# Reading an antibody interface with a barstar domain protein

A tryptophan set in a helix marks this site on the target, a barstar (barnase inhibitor) domain-containing protein from Sphingomonadales. The binder is an antibody Fv with a heavy chain (HC) and a light chain (LC). All structures and outcomes here are computed, and none has been confirmed by experiment.

Target sequence: MHTLKLDGSCWSSKEDFYDALAATLGSFSGHGRNADAFLETMVYYLHLNTIQPPYVVVVEDAPKALLPFLHDFASWVAEARQDRIDDPDWGEDIEVAVRVE

Starting design: VH: QVQLVQSGAEVKKPGASVKVSCKGSGYTFTGYYMHWVRQAPGQRLEWIGEIHPEYGVAKYNQKFKGRVTLTVDISASTAYMELSSLRSEDTAVYYCARLVNRYRRRPQEEIWGQGTLVTVSS VL: DVVMTQSPLSLPVTPGEPASISCRSSQSLKSGFFFNYLNWYLQKPGQSPQLLIYGISNRASGVPDRFSGSGSGTDFTLKISRVEAEDVGVYYCMQNLESPYTFGQGTKVEIK

Here is the predicted structure of the unmutated complex.
């Protein structure tokens, strides 16, 4: 289990989070900076990131204005993980999570 | 049982303000965005905005720029939509709604309030 | 703003027959491989809107399987395989790709 810590103290936008996430996962240079892209590469097309499950991304000290979005993102990863388990074409759990502290 | 119950009908004069309440029950109120949508007579549905109850962060349809304010009272599990500088074209039924999560692929439940008629007449 | 355009705007139907409603968006509502931001609603006379379909083709909880959705990109279709009397009302497509979320003009379905 890898714990990947992100320091959110200097972030001002969602894009700052996405840039930090891409850097820590080792995402390829053409990786989109949006929730869709990360849900697909963290849960389905895992090979598009260097870092492979199992891991948890821990976001620390993010600005209050970003907290609704960051908690949403964490829940979307959890839901996509469950959707993968329930999908007949994929059917296998993978251990990825996001936690906001 | 999950419900959203709205305040009663309002009659207002142009230039006044109206504040519609929406009380949620049967679910964790702070766990879901609250959305507001209106429908003028014979017209399509129109999204007004959304608010995250725990953090109080709102996003608005720019069409209502500066005239709408979304708030919550967590202790009362109640969301509010206030619309100021009312005009006759603001006459509509106003709904609160807990809309589905757009990223979830599994079956979901959406909950709408019963609607609040706001009439603006001189 | 994303513009949603429905056709037809009025759809008289015979009970037991199929019905089809079209919706077009001014920009693509598909993102990546899995995410589609097109929903369908039914508003029965005197009632609040109710969700029928989300993500183009996923039935909401409790929605009968006579309702199905399809499409991609900018062109979407709601189908009712066998119309029942309880299906009368105004049907709306809606996009939730980006704010403001926007609805189509509505298609009024009524028994002829």
């Amino acid at each position: 289990m890898h714990t990947l810590k992100l320091d959110g103290s200097c972030w001002s936008s969602k894009e700052d989070f996405y840039d930090a996430l891409a850097a820590t996962l080792g995402s390829f240079s053409g990786h989109g900076r949006n929730a869709d892209a990360f849900l697909e590469t963290m849960v389905y097309y895992l090979h598009l990131n260097t870092i492979q499950p199992p891991y948890v991304v821990v976001v620390e000290d993010a600005p209050k204005a970003l907290l609704p979005f960051l908690h949403d993102f964490a829940s979307w990863v959890a839901e996509a993980r469950q959707d993968r388990i329930d999908d007949p074409d994929w059917g296998e759990d993978i251990e990825v999570a996001v936690r906001v502290e | 049982q999950v419900q959203l119950v709205q305040s009663g009908a309002e009659v207002k004069k142009p230039g006044a303000s109206v504040k519609v309440s929406c009380k949620g029950s049967g679910y964790t109120f702070t766990g879901y965005y609250m959305h507001w949508v209106r429908q003028a007579p014979g017209q399509r549905l129109e999204w007004i905005g959304e608010i995250h109850p725990e953090y109080g962060v709102a996003k608005y349809n720019q069409k209502f720029k500066g005239r709408v304010t979304l708030t919550v009272d967590i202790s009362a599990s109640t969301a509010y939509m206030e619309l100021s500088s009312l005009r006759s074209e603001d006459t509509a039924v106003y709904y609160c709604a807990r809309l589905v999560n757009r990223y979830r692929r599994r079956p979901q439940e959406e909950i709408w309030g019963q609607g609040t008629l706001v009439t603006v007449s001189s | 703003d994303v513009v949603m355009t429905q056709s037809p705007l009025s759809l008289p139907v015979t009970p037991g027959e199929p019905a089809s409603i079209s919706c077009r968006s001014s920009q693509s509502l598909k993102s990546g491989f899995f995410f589609n931001y097109l929903n369908w609603y039914l508003q029965k006379p005197g009632q609040s809107p109710q969700l029928l379909i989300y993500g183009i083709s996923n039935r909401a909880s409790g929605v009968p399987d006579r309702f199905s959705g399809s499409g991609s990109g900018t062109d979407f279709t709601l189908k009712i395989s066998r119309v029942e009397a309880e299906d009368v009302g105004v049907y709306y497509c809606m996009q939730n790709l980006e704010s403001p979320y926007t609805f189509g003009q509505g298609t009024k379905v009524e028994i002829k």

Numbering runs sequentially along each chain, without an antibody numbering scheme. Binder residues carry HC or LC, and unprefixed residues, such as that tryptophan, W76, are the target's. Each variant is compared with the reference, the best design so far.

## The tyrosines of CDR-H1 and CDR-H2

Problem: Should Y to T at HC position 55 be avoided?

Solution: Yes, predicted binding drops sharply. HC Y55 rests against P68 and H71 and hydrogen-bonds to H71. The variant cannot be placed reliably, but threonine is probably too short to do either job.

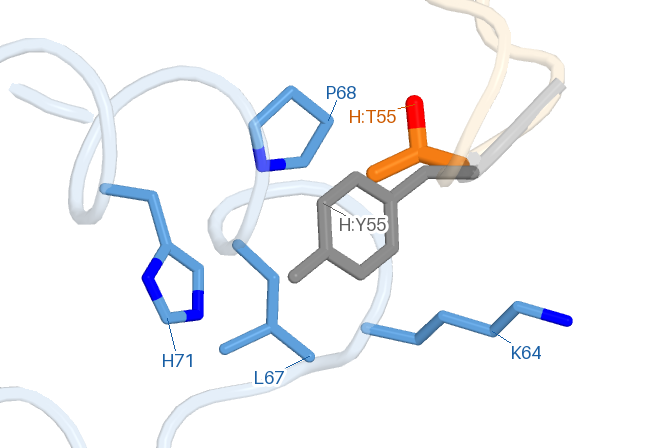
Y to T at HC position 55, overlaid on the reference pose near P68 and H71, with the old side chain gray, the new one orange and target residues blue. The close-ups each come from a single predicted structure, whose polar contacts are dashed; a bond that most other predictions lack is treated as absent in the text.

Problem: Does Y to L at HC position 33 impair binding?

Solution: Yes, modelled binding is severely impaired. HC Y33 lies against D72 and hydrogen-bonds to it. The new pose is uncertain, though leucine's lack of a donor group for the carboxylate may contribute.

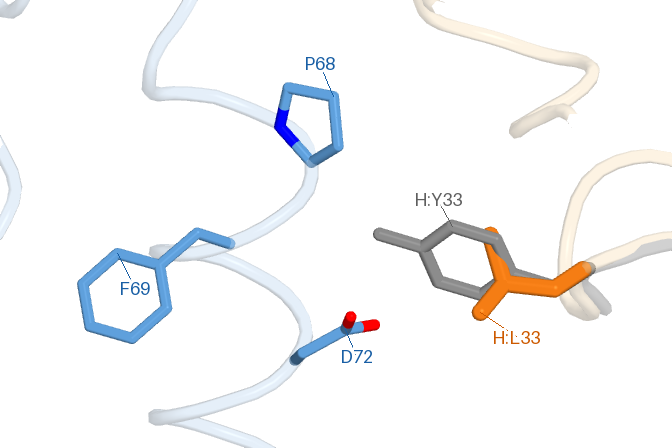
Y to L at HC position 33, overlaid on the reference pose near P68, F69 and D72.

## CDR-H3 along the helices

Problem: Is Y to L at HC position 103 harmful or helpful to the complex?

Solution: Harmful, by prediction. HC Y103 covers the nonpolar side chains of A35, L39 and W76. No dependable pose emerges for leucine, which may fill that space less well.

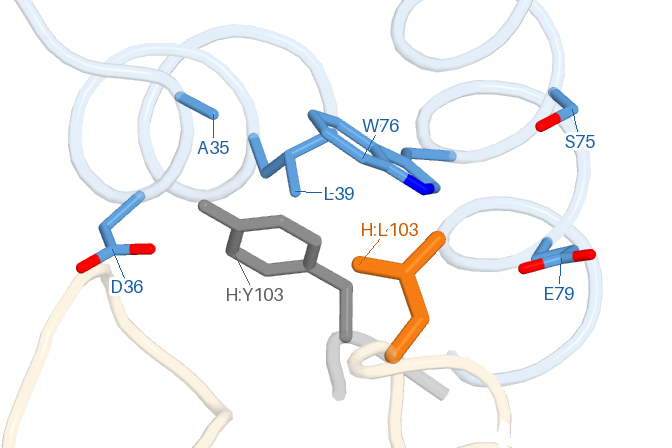
Y to L at HC position 103, overlaid on the reference pose near A35, L39 and W76.

Problem: What does R to G at HC position 105 do to binding?

Solution: It greatly weakens predicted binding. HC R105 forms a salt bridge with D87, a hydrogen bond to Y44 and a backbone hydrogen bond to D83. The variant's placement is unresolved, but glycine has no side chain to offer and may also loosen the loop.

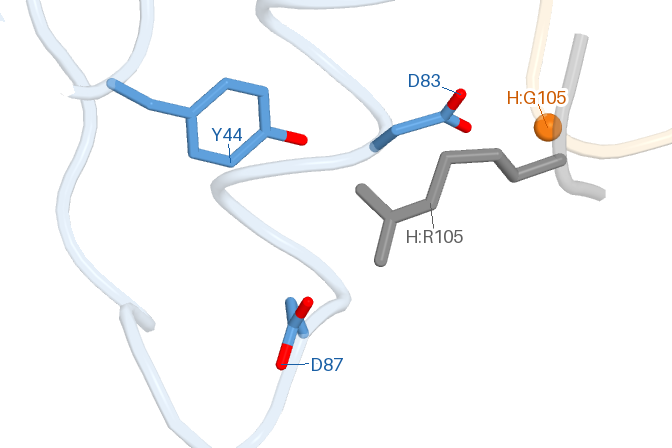
R to G at HC position 105, overlaid on the reference pose near Y44, D83 and D87.

Problem: Should Y to A at HC position 103 be avoided?

Solution: Yes, computed binding drops. The geometry is uncertain, but a methyl group is unlikely to replace the ring's contact with A35, L39 and W76.

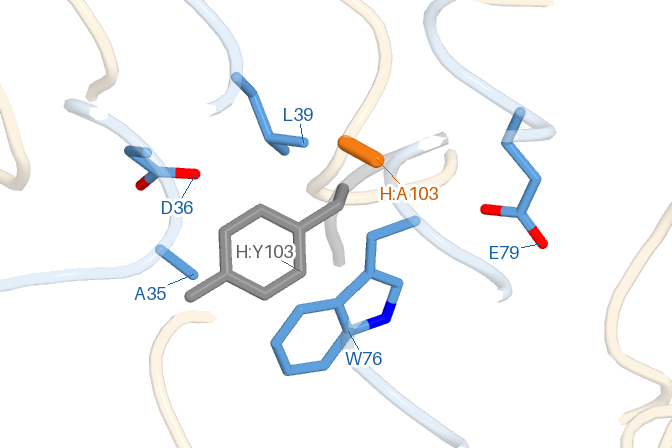
Y to A at HC position 103, with A35, L39 and W76.

Problem: Does N to M at HC position 101 impair binding?

Solution: Yes, binding is predicted to suffer badly. HC N101 hydrogen-bonds to E79, while the variant has no trustworthy pose. A longer, nonpolar side chain may fit poorly beside this acid or disturb the loop.

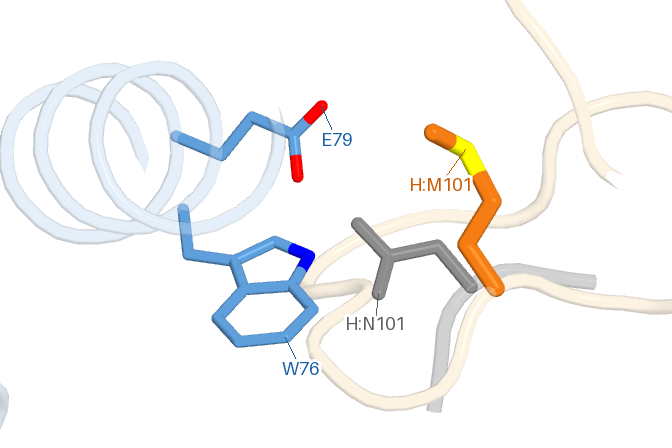
N to M at HC position 101, overlaid on the reference pose near W76 and E79.

## Around CDR-H1 and CDR-H2

Problem: Is G to N at HC position 31 harmful or helpful?

Solution: Helpful: predicted binding improves, and this variant becomes the reference. Neither residue makes lasting contact with the target, so the contacts do not explain the gain.

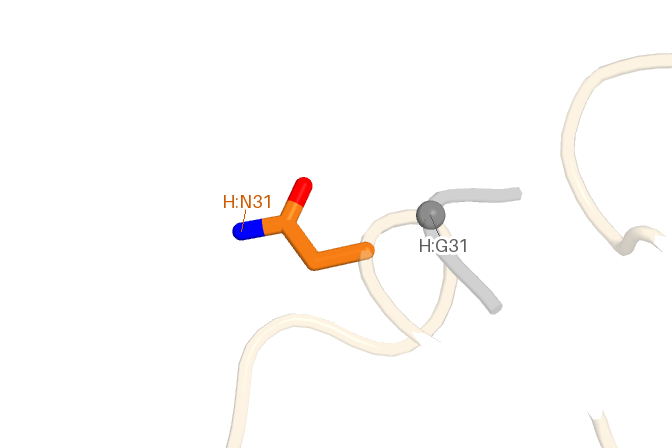
G to N at HC position 31, with no target residue close enough to draw.

Problem: What does Y to Q at HC position 55 do to binding?

Solution: It weakens modelled binding greatly. Tyrosine's contacts with P68 and H71 give way to an uncertain pose. Glutamine can form hydrogen bonds, so that ability alone seems insufficient without the ring.

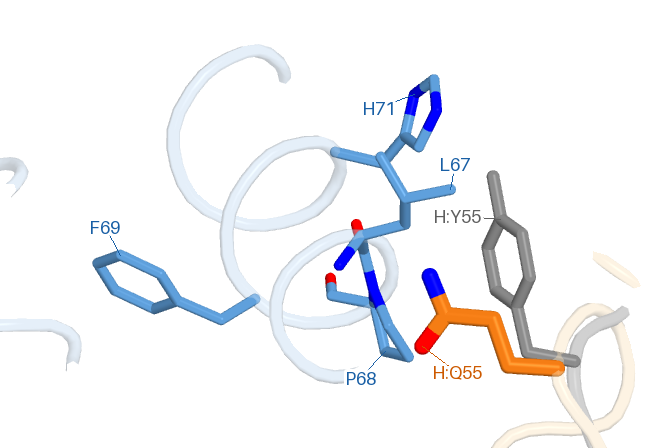
Y to Q at HC position 55, overlaid on the reference pose near P68 and H71.

Problem: Should Y to N at HC position 33 be avoided?

Solution: Yes, expected binding falls. Tyrosine's hold on D72 disappears, and asparagine makes no steady contact, probably for lack of reach. Elsewhere, HC R106 loses touch with Q82.

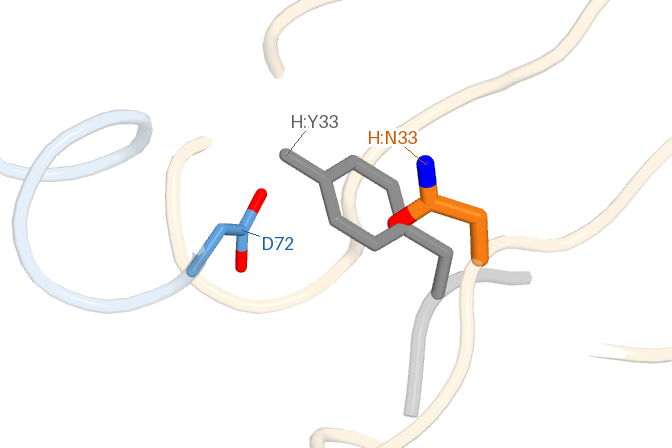
Y to N at HC position 33, with D72.

## The middle of CDR-H3

Problem: Does R to G at HC position 105 impair binding with HC N31 present?

Solution: Yes, predicted binding is again much weaker. In the reference, arginine engages Y44, D83 and D87, whereas the glycine variant finds no reliable placement. The CDR-H1 mutation does not appear to compensate.

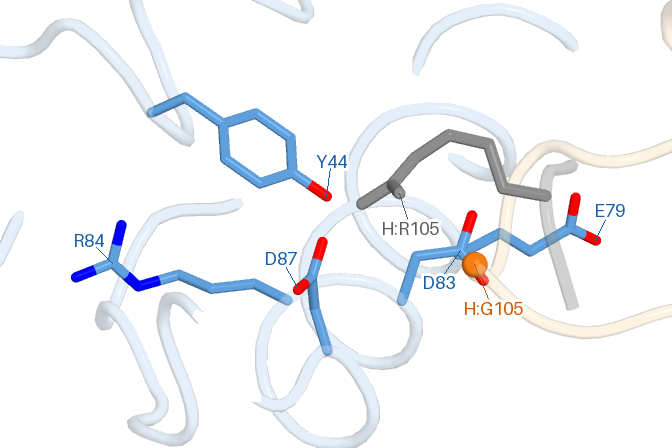
R to G at HC position 105, overlaid on the reference pose near Y44, D83, R84 and D87.

Problem: Is Y to R at HC position 103 harmful or helpful?

Solution: Helpful, with a large predicted gain, and HC R103 joins HC N31 in the reference. Arginine gives up tyrosine's contacts with A35 and L39, stays against W76 and adds a salt bridge with D36. It probably suits this spot because it can lie along an aromatic ring while delivering charge to an acid.

Its neighbours also rearrange. HC R106 trades a salt bridge with D86 for one with E79, HC N101 loses its hydrogen bond to E79, and HC R104 loses a salt bridge with D83.

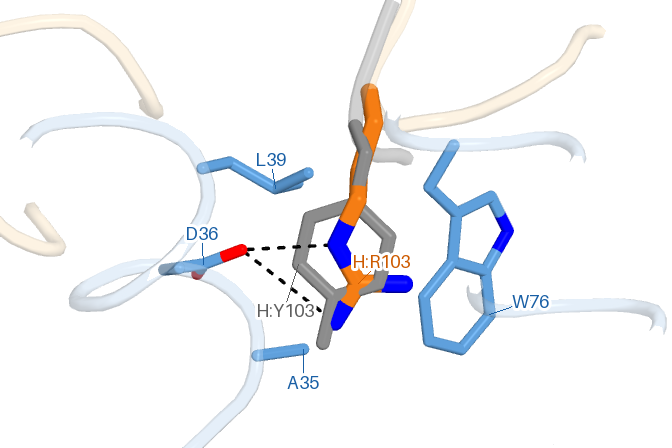
Y to R at HC position 103, with A35, D36, L39 and W76.

Problem: What does R to H at HC position 105 do to binding?

Solution: It sharply weakens computed binding. Histidine only grazes D83 and keeps none of arginine's bonds to Y44, D83 or D87, plausibly because it is shorter and mostly uncharged. HC R106 also loses contacts with D83 and D86. HC H52 now meets P68 and HC Y55 meets L67, while HC K59 approaches the like-charged K14.

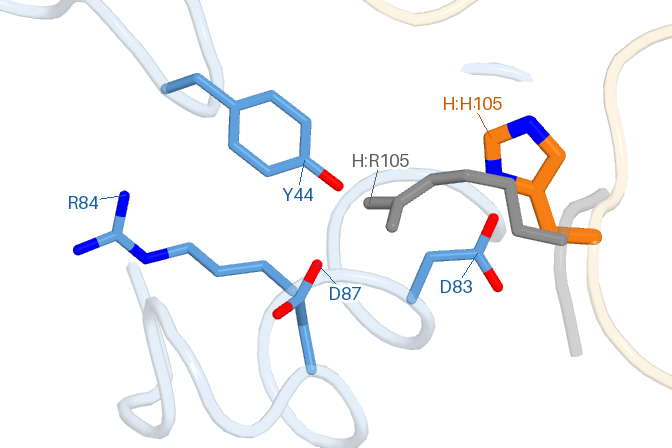
R to H at HC position 105, with Y44, D83 and D87.

Problem: Should R to Y at HC position 105 be avoided?

Solution: Yes, predicted binding falls steeply. Arginine's network shrinks to a glancing contact with D83, and HC R106 again loses contacts with D83 and D86. Bulk and a hydroxyl apparently cannot replace a flexible, positive side chain.

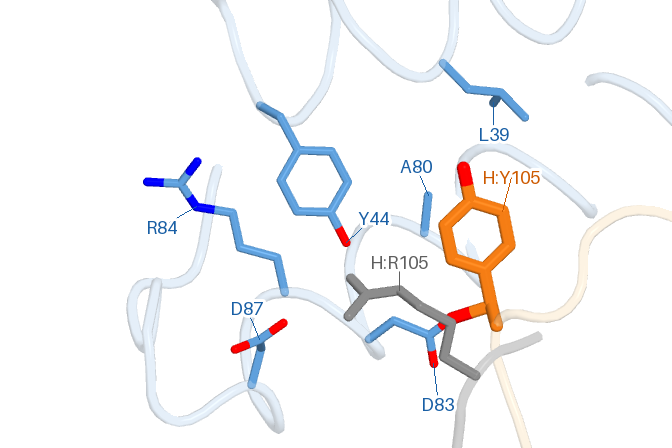
R to Y at HC position 105, with Y44, D83, R84 and D87.

Problem: Does R to Q at HC position 106 impair binding?

Solution: Yes, modelled binding is impaired. HC R106 forms salt bridges with E79 and D83, lies against Q82, D83 and D86, and makes a backbone hydrogen bond to D83. Glutamine retains only the packing against D83 and D86, suggesting that charge matters. HC N101 and HC R104 pick up bonds to E79 and D83, respectively, without covering the loss.

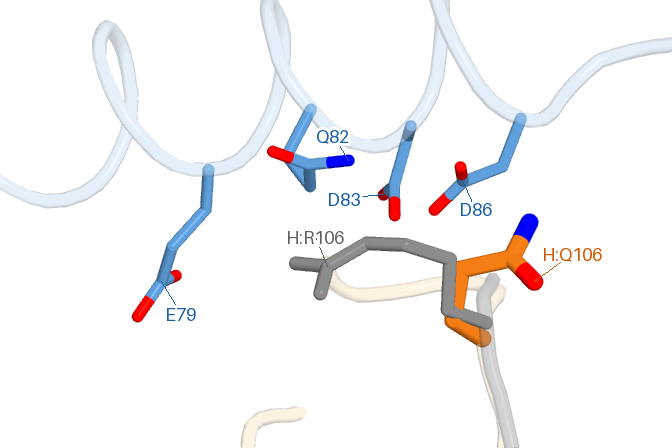
R to Q at HC position 106, with E79, Q82, D83 and D86.

Problem: Is R to F at HC position 103 harmful or helpful?

Solution: Very harmful, by prediction. Phenylalanine covers A35, L39 and W76 as tyrosine does, but forfeits the salt bridge with D36. HC N101 and HC R104 gain contacts while HC R105 and HC R106 lose some. Positive charge seems worth more here than broader nonpolar contact.

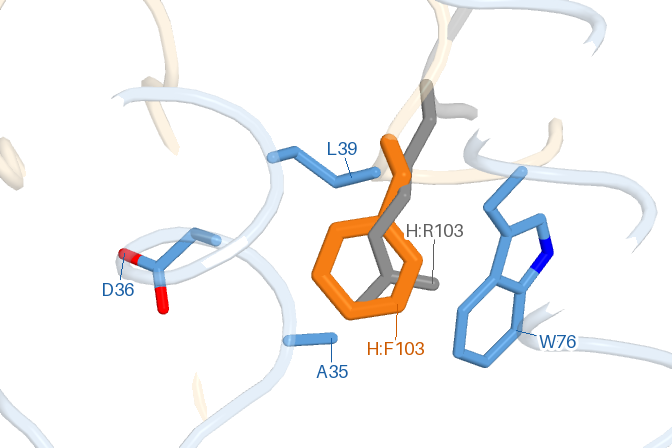
R to F at HC position 103, with A35, D36, L39 and W76.

Problem: What does R to Y at HC position 106 do to binding?

Solution: It greatly weakens expected binding. Tyrosine lies against D83, D86 and D87 but lacks arginine's salt bridges with E79 and D83. HC N101 and HC R104 take up those two acids, and HC R105 loses its packing against D83. A neutral ring is probably a poor match for so many carboxylates.

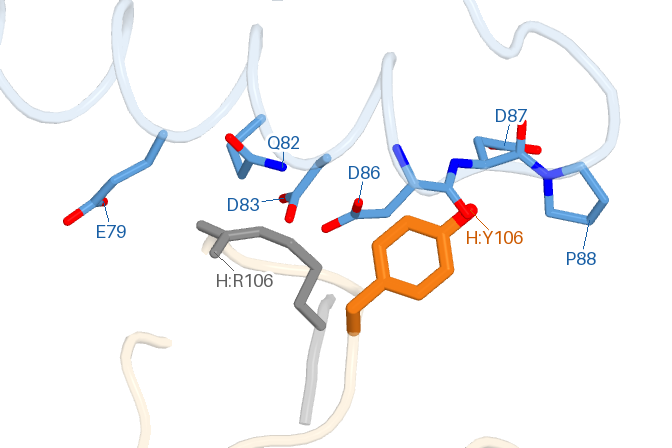
R to Y at HC position 106, with E79, D83, D86 and D87.

## CDR-H2 beside P68 and H71

Problem: Should Y to K at HC position 55 be avoided?

Solution: Yes, predicted binding drops a long way. Tyrosine engages P68 and H71, whereas lysine touches and hydrogen-bonds to Q82. The binder adopts a different pose, so this is more than a local exchange of contacts.

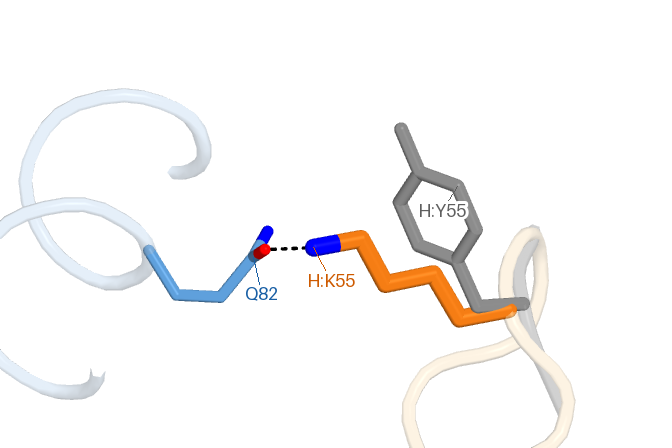
Y to K at HC position 55, with the reference binder overlaid on the new pose near Q82.

Problem: Does Y to S at HC position 55 impair binding?

Solution: Yes, computed binding is heavily impaired. Serine merely brushes P68 and loses the hydrogen bond to H71, presumably because its hydroxyl cannot reach. In CDR-H3, HC N101 and HC R104 gain contacts as HC R105 and HC R106 shed some.

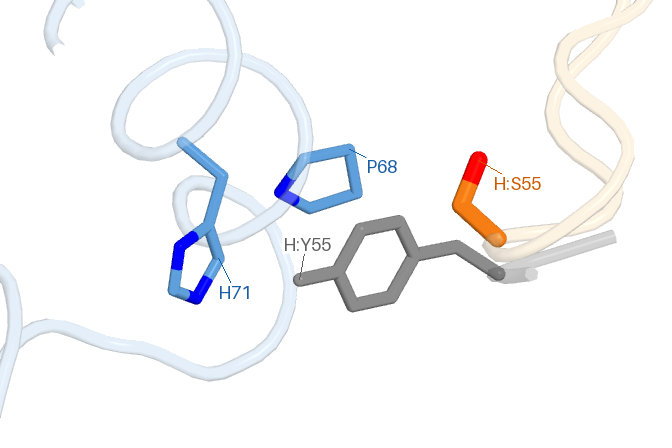
Y to S at HC position 55, with P68 and H71.

## The whole interface

The best design carries two HC mutations, G to N at position 31 and Y to R at position 103. It is predicted to bind far better than the start, with a confidently modelled interface.

Final design: VH: QVQLVQSGAEVKKPGASVKVSCKGSGYTFTNYYMHWVRQAPGQRLEWIGEIHPEYGVAKYNQKFKGRVTLTVDISASTAYMELSSLRSEDTAVYYCARLVNRRRRRPQEEIWGQGTLVTVSS VL: DVVMTQSPLSLPVTPGEPASISCRSSQSLKSGFFFNYLNWYLQKPGQSPQLLIYGISNRASGVPDRFSGSGSGTDFTLKISRVEAEDVGVYYCMQNLESPYTFGQGTKVEIK

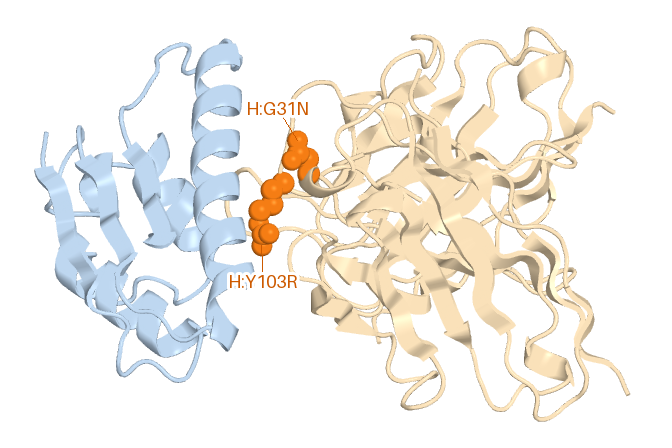
The final complex, with the target pale blue, the binder pale orange and the side chains that differ from the start as orange spheres.

The predictions favor arginines in CDR-H3 facing the target's acids. HC R103 pairs with D36 beside W76, HC R105 links Y44, D83 and D87, and HC R106 bridges E79 and D83. They also favor tyrosine at HC position 33 for D72 and at HC position 55 for P68 and H71. Asparagine is preferred over glycine at HC position 31 and over methionine at HC position 101, although neither asparagine makes a steady contact in the final complex.

Other contacts are untested by mutation. HC R104 pairs with E79, LC S31 and LC Y37 hydrogen-bond to D36, and LC F33, LC F34 and LC F35 cover the patch around L39, E40, Y44, Y45 and W90.

The predictions argue against neutral replacements at HC positions 103, 105 and 106, even large aromatic ones, and against trading either the HC Y33 or HC Y55 ring for a nonaromatic side chain.